Mutating an antibody Fv against a bacterial protein

The antibody covers a mostly helical surface, with neighbouring loops, on a bacterial large polyvalent protein-associated domain-containing protein. Charged and polar side chains lie among aromatic ones there, and the loops supply tryptophans.

Target sequence: MDEDIFGKKDNSFNYQMLSRLKQDCNYFLGNGNRSERSLWAGSVDGQIAEMKSLWEQFSEDEKPEWLTYEEILDYEKKMKQDELKEEDK

Starting design: VH: QVQLVESGGNVVQPGRSLRLSCTASGFTFSDYNMHWVRQAPDKGLEWVAIIIYFEDIKFYADSVKGRFTISRDNSKDTLYLQMNSLRAEDTAVYYCAKEGGEDYPSYIMDVWGQGTTVTVSS VL: DIQMTQSPSTLSASVGDRVTITCRASQSISKFLAWYQQKPGKAPKLLIYKASNLQSGVPSRFSGSGSGTEFTLTISGLQPDDFATYYCQQDSRNYTFGQGTKVEIK

All structures and binding changes here are computational predictions, not experimental observations. Numbering is sequential along each chain rather than by an antibody scheme. Antibody residues are labelled VH or VL, and unlabelled residues belong to the target. Each candidate is built on the running best and compared with it.

Candidate 1. VH isoleucine 52 to tyrosine, in CDR-H2, is predicted to bind more tightly and becomes the running best. Isoleucine only grazes target Ser19 and Gln23, whereas tyrosine rests against both and hydrogen bonds to Ser19. The longer side chain probably fills space beside the helix while offering a polar partner.

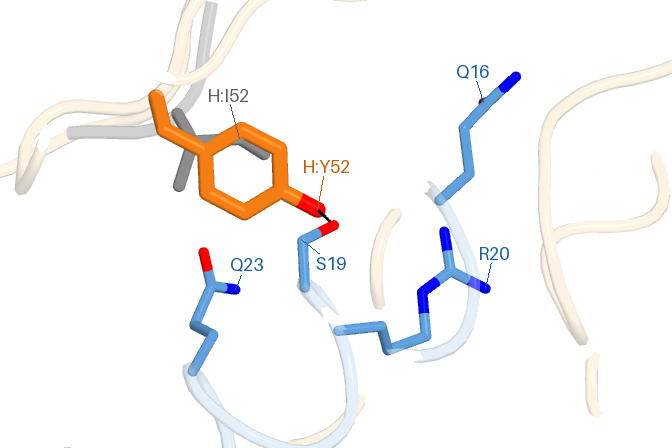
VH isoleucine 52 to tyrosine, with the old side chain gray, the new one orange, and target Gln16, Ser19, Arg20 and Gln23 blue. Throughout, dashed lines are the polar contacts of just the one model drawn; a bond that most other predictions lack is treated as absent in the text.

Candidate 2. VH phenylalanine 54 to isoleucine with VH aspartate 56 to phenylalanine, both in CDR-H2, ranks worse and is dropped. Isoleucine still meets target Lys22 and Gln23 and adds Asn26, but the new phenylalanine finds no stable partner, and VH Glu99 loses its hydrogen bond to Gln23. That loss or the unused hydrophobic ring may be the cost.

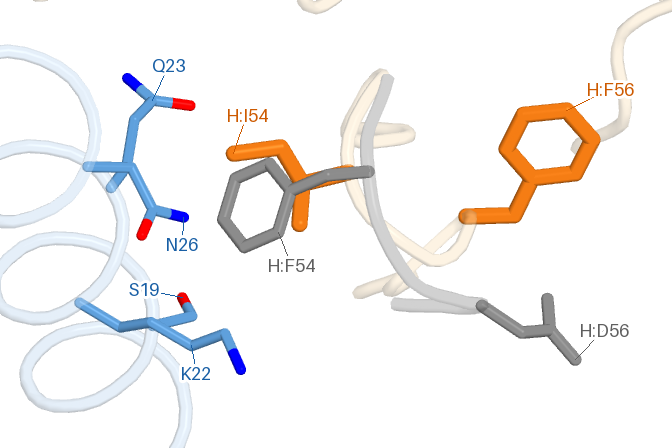
VH phenylalanine 54 to isoleucine and aspartate 56 to phenylalanine, with target Lys22, Gln23 and Asn26.

Candidate 3. VH asparagine 33 to serine in CDR-H1, with VH tyrosine 104 to arginine in CDR-H3, ranks better, and both are kept. Serine preserves the hydrogen bond to target Gln23. Arginine stays against Tyr27 and Ser38 but gives up tyrosine's hydrogen bonds to Gln23 and Asp24. New packing of VH Pro105 against Leu39 and Trp40 may compensate.

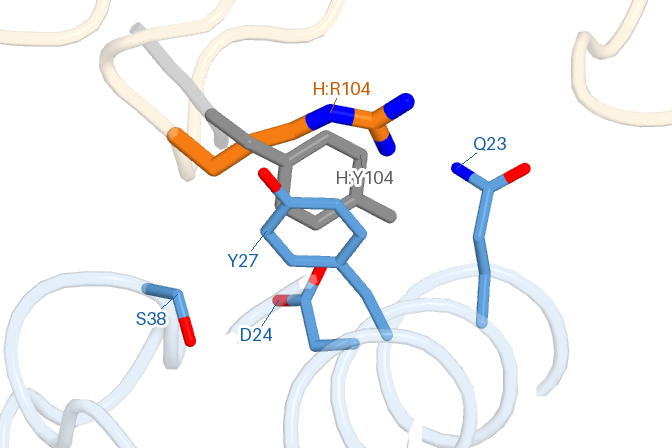
VH tyrosine 104 to arginine, with target Gln23, Asp24, Tyr27 and Ser38.

Candidate 4. VL phenylalanine 32 to lysine, in CDR-L1, is predicted to bind more weakly, so phenylalanine stays. Both residues lie against target Trp40, and lysine even adds a hydrogen bond to its backbone. A flexible, charged chain is probably a poorer partner for the indole than a flat ring is.

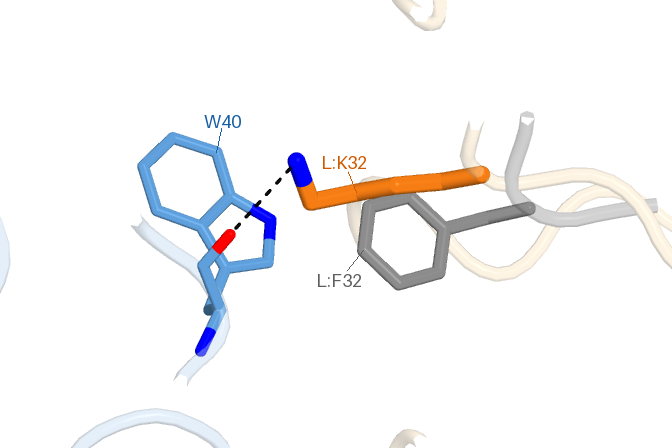
VL phenylalanine 32 to lysine, with target Trp40.

Candidate 5. With VH aspartate 103 to glutamate and VH proline 105 to isoleucine, in CDR-H3, the design ranks worse and is set aside. Glutamate forms a salt bridge to target Arg37 where aspartate has no lasting contact. Isoleucine, however, loses proline's close fit against Ser38, Leu39 and Trp40, which seems to outweigh the new charge pair.

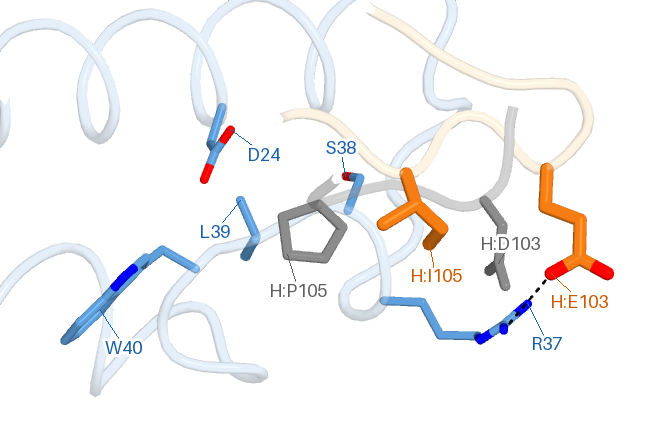
VH aspartate 103 to glutamate and proline 105 to isoleucine, with target Arg37, Ser38, Leu39 and Trp40.

Candidate 6. VH phenylalanine 59 to leucine in CDR-H2, with VH proline 105 to glutamate, ranks far worse and is discarded. In the running best, the phenylalanine covers target Tyr15, Gln16 and Ser19, and the proline covers Ser38 through Trp40. The new complex cannot be placed reliably, so contacts offer no explanation.

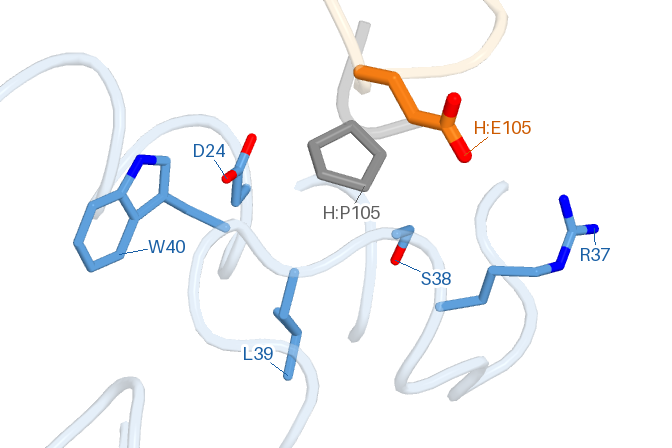
VH proline 105 to glutamate, with target Asp24, Ser38, Leu39 and Trp40.

Candidate 7. VH aspartate 31 to methionine and VH serine 33 to alanine, in CDR-H1, give a design predicted to bind more weakly, and neither is kept. Methionine, like aspartate, only brushes target Asn31. Alanine lacks the hydroxyl that bonds to Gln23, making it the likelier cause.

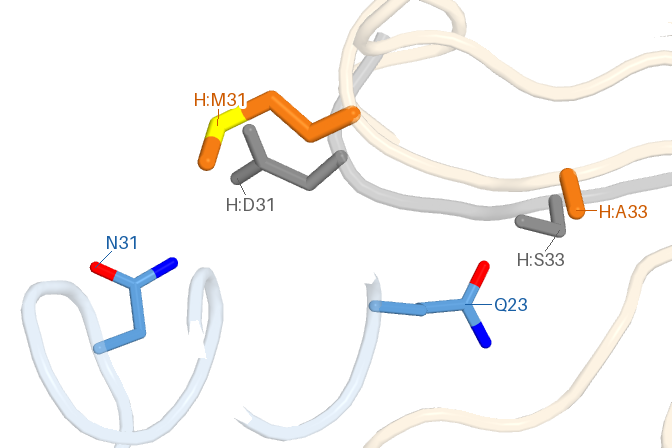
VH aspartate 31 to methionine and serine 33 to alanine, with target Gln23 and Asn31.

Candidate 8. VL serine 30 to arginine in CDR-L1, with VL arginine 93 to glycine in CDR-L3, ranks better and becomes the running best. The new arginine reaches target Trp40, where serine has no stable contact. Glycine surrenders packing against Phe13 and Met17 and hydrogen bonds to Asn14 and Arg20. The contacts alone hardly explain the gain, though covering Trp40 or relaxing the loop may help.

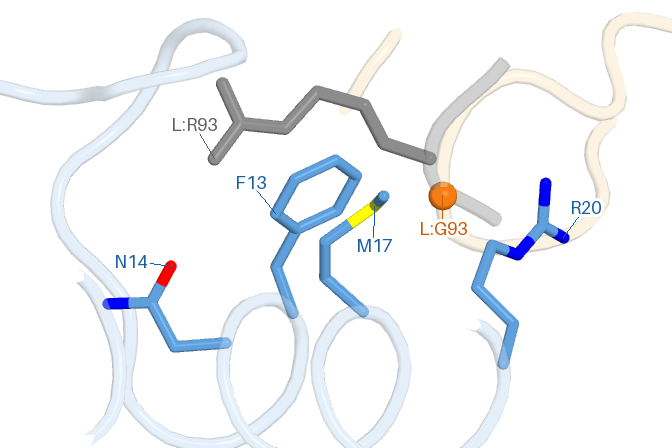
VL arginine 93 to glycine, with target Phe13, Asn14, Met17 and Arg20.

Candidate 9. VH phenylalanine 59 to tyrosine, with VH glutamate 99 to proline in CDR-H3, ranks worse and is dropped. Tyrosine keeps the ring's contacts and adds hydrogen bonds to target Ser19 and the Tyr15 backbone. Proline removes the bond to Gln23, while VH Pro105 leaves Leu39 and Trp40, suggesting an unfavorable reshaping of CDR-H3.

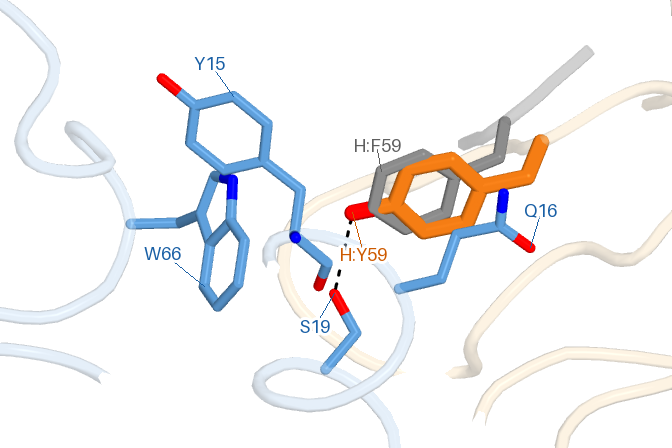
VH phenylalanine 59 to tyrosine, with target Tyr15, Gln16, Ser19 and Trp66.

Candidate 10. VH tyrosine 107 to lysine in CDR-H3, with VL phenylalanine 32 to tryptophan, is predicted to bind more weakly, and the running best stands. Tryptophan retains contact with target Trp40 and bonds to its backbone. Lysine loses tyrosine's hold on Asp24 and Trp40 and remains beside Arg20, where its positive charge is probably unwelcome.

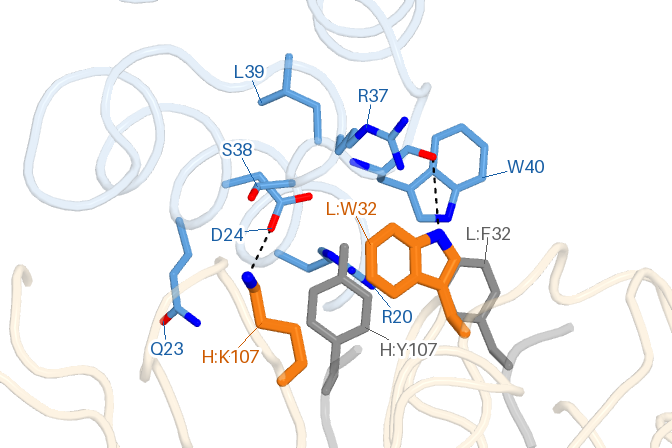
VH tyrosine 107 to lysine and VL phenylalanine 32 to tryptophan, with target Arg20, Asp24 and Trp40.

Candidate 11. VH phenylalanine 59 to threonine, with VL serine 92 to phenylalanine in CDR-L3, is predicted to bind more tightly, and both carry forward. Threonine keeps target Tyr15 and Gln16 but releases Ser19, while VH Trp47 gains Gln16 and VH Tyr52 gains Arg20. VL Phe92 retains the backbone hydrogen bond to Arg20, adds another to Trp40, and packs against that tryptophan as VL Arg30 ceases to. Aromatic packing or closer seating on the helix could explain the gain.

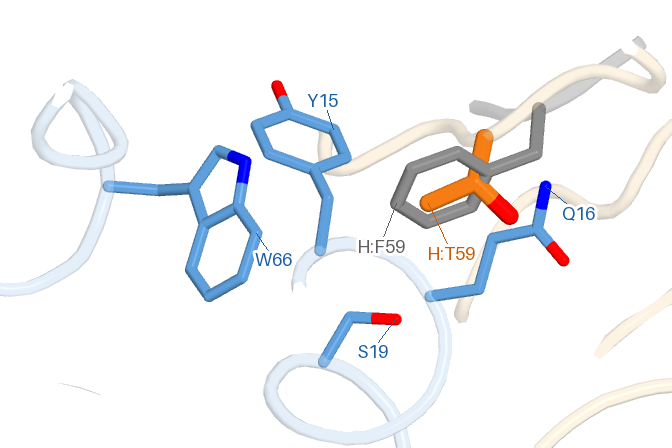
VH phenylalanine 59 to threonine, with target Tyr15, Gln16, Ser19 and Trp66.

Candidate 12. With VL glycine 93 to arginine and VL asparagine 94 to histidine, in CDR-L3, the design ranks worse and is set aside. Arginine adds packing against target Met17 and Trp40 and a salt bridge to Glu50. Histidine stays against Phe13 and Gln16, but backbone hydrogen bonds replace asparagine's bond to Gln16. The framework may pay for this, since VH Tyr60 loses Gln16 and VL Ile2 loses Phe13.

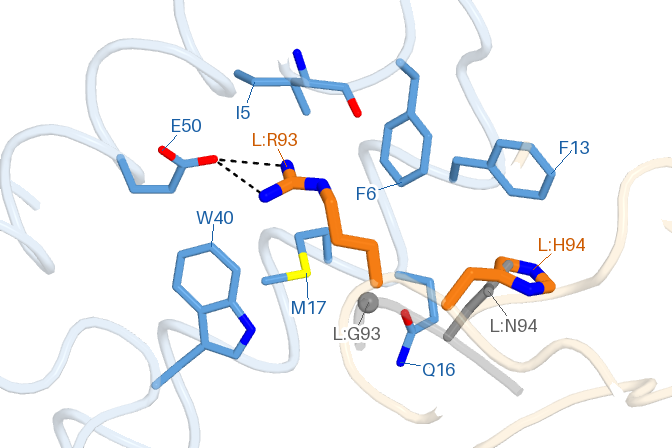
VL glycine 93 to arginine and asparagine 94 to histidine, with target Phe13, Gln16, Met17, Trp40 and Glu50.

Candidate 13. VH glycine 101 to serine with VH arginine 104 to proline, in CDR-H3, ranks worse and is not kept. Serine loses glycine's faint contact with target Tyr27, and proline meets Arg37 instead of Tyr27 and Ser38. VH Ser33 also loses its bond to Gln23. Both mutations restrict the backbone and may shift the loop.

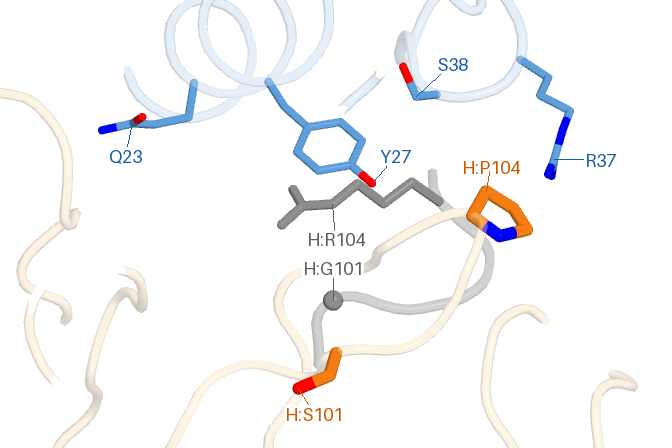
VH glycine 101 to serine and arginine 104 to proline, with target Tyr27, Arg37 and Ser38.

Candidate 14. VH tyrosine 52 to aspartate, with VL aspartate 91 to tyrosine in CDR-L3, ranks far worse and is discarded. The original tyrosine spans target Ser19, Arg20 and Gln23, and the original aspartate bonds to Arg20 through its backbone. No trustworthy arrangement emerges for the new complex, so lost helix packing or crowding near Arg20 remains conjecture.

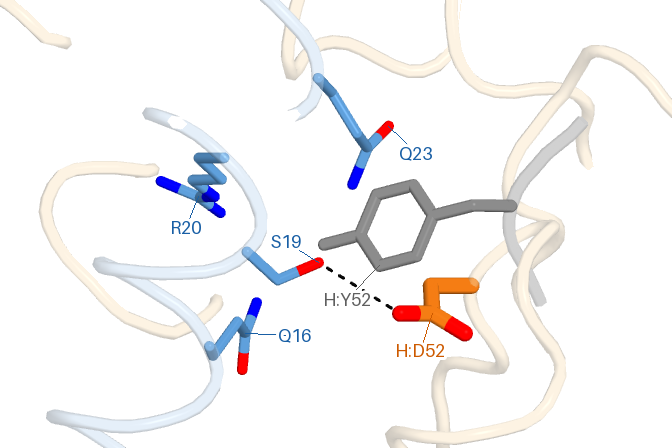
VH tyrosine 52 to aspartate, with target Gln16, Ser19, Arg20 and Gln23.

Candidate 15. VH proline 105 to methionine with VH tyrosine 107 to phenylalanine is predicted to bind far more weakly and is dropped. Methionine touches target Arg37 in place of Ser38, Leu39 and Trp40. Phenylalanine keeps only Arg20 and has no hydroxyl for Asp24. Together they appear to loosen CDR-H3 from both helix and loop.

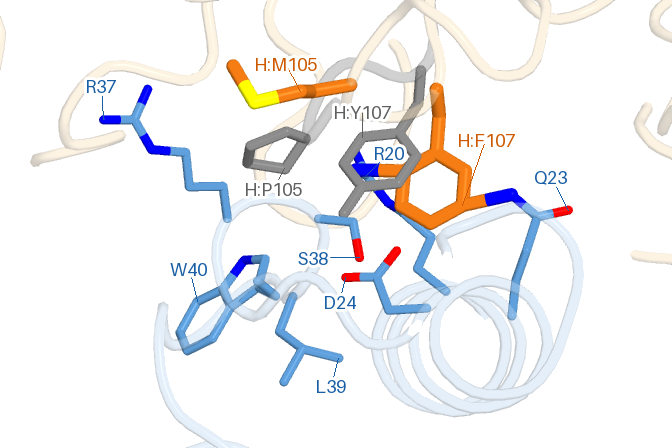
VH proline 105 to methionine and tyrosine 107 to phenylalanine, with target Arg20, Asp24 and Arg37 through Trp40.

Candidate 16. VH tyrosine 53 to arginine, in CDR-H2, ranks far worse, so tyrosine stays. The ring rests on target Gln23, whereas arginine lies against Tyr27. Some new contacts form, but VH Ser33 loses its hydrogen bond to Gln23, and VH Tyr52 loses those to Ser19 and Arg20. The ring probably helps keep these residues aligned with the helix.

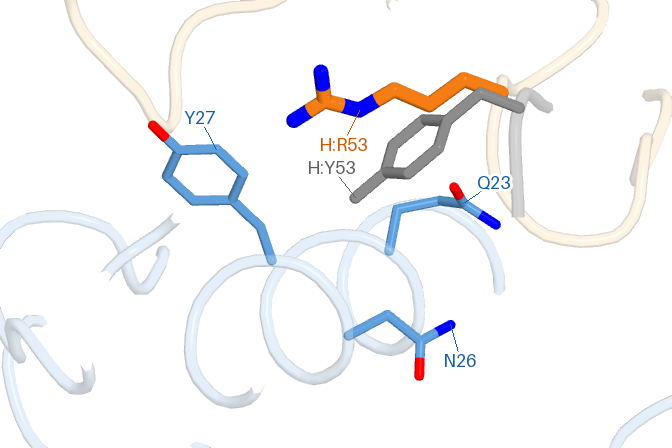
VH tyrosine 53 to arginine, with target Gln23, Asn26 and Tyr27.

Candidate 17. VH phenylalanine 54 to serine with VL asparagine 94 to methionine is predicted to bind far more weakly and is not kept. Serine trades packing across target Lys22, Gln23 and Asn26 for hydrogen bonds to Gln23 and Asn26. Methionine still meets Phe13 and Gln16 but loses the Gln16 hydrogen bond. Helix contacts from VH Ser33, VH Trp47 and VH Tyr52 are also lost, suggesting a wider disturbance.

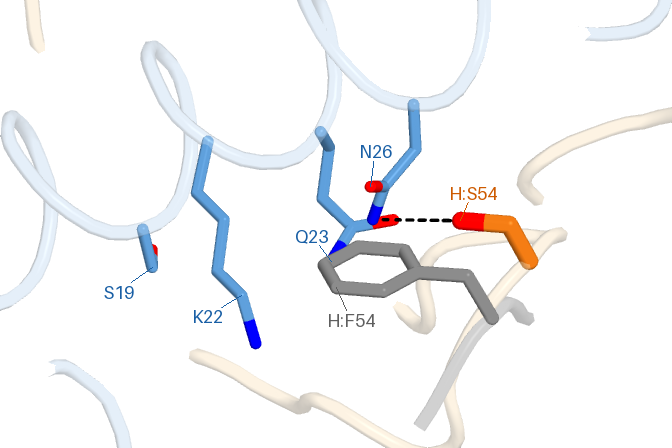
VH phenylalanine 54 to serine, with target Ser19, Lys22, Gln23 and Asn26.

The overall best is candidate 11, which ranks far better than the start and has a confidently predicted interface. It carries the new residues VH Ser33, VH Tyr52, VH Thr59, VH Arg104, VL Arg30, VL Phe92 and VL Gly93.

Final design: VH: QVQLVESGGNVVQPGRSLRLSCTASGFTFSDYSMHWVRQAPDKGLEWVAIIYYFEDIKTYADSVKGRFTISRDNSKDTLYLQMNSLRAEDTAVYYCAKEGGEDRPSYIMDVWGQGTTVTVSS VL: DIQMTQSPSTLSASVGDRVTITCRASQSIRKFLAWYQQKPGKAPKLLIYKASNLQSGVPSRFSGSGSGTEFTLTISGLQPDDFATYYCQQDFGNYTFGQGTKVEIK

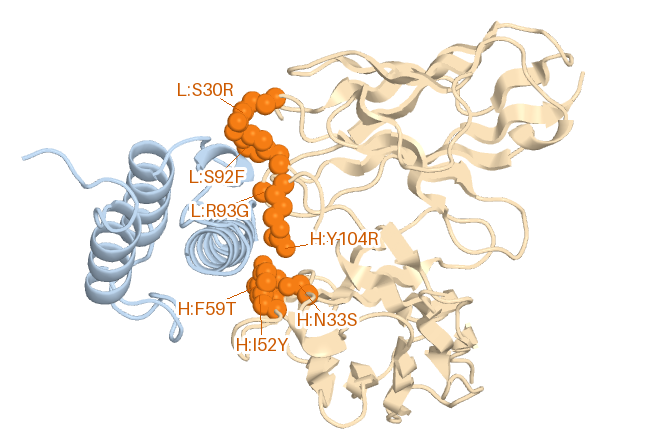
The final complex, with the target pale blue, the antibody pale orange and side chains that differ from the start as orange spheres.

Along the target helix from Ser19 to Asn26, the predictions favor aromatic side chains backed by hydrogen bonds. VH Tyr52 and VH Tyr53 have the clearest support, since each is tested alone. Paired mutations point to a ring at VH 54, polar partners for Gln23 at VH 33 and VH 99, a tyrosine at VH 107 to reach Asp24, and an asparagine at VL 94 for Gln16. The backbones of VL 91 and VL 92 hold target Arg20.

Around target Trp40, the predictions favor rings: VL Phe32, VL Phe92 and the compact VH Pro105, though only the first is tested alone. Small residues are accommodated at VH 59 and VL 93, and arginines at VH 104 and VL 30, but their separate contributions are unknown.

The predictions disfavor replacing these interface rings with charged side chains, adding prolines at VH 99 or VH 104 in the pairs tried, and gaining a peripheral salt bridge or hydrogen bond at the expense of the fit around target Gln16, Gln23 and Trp40.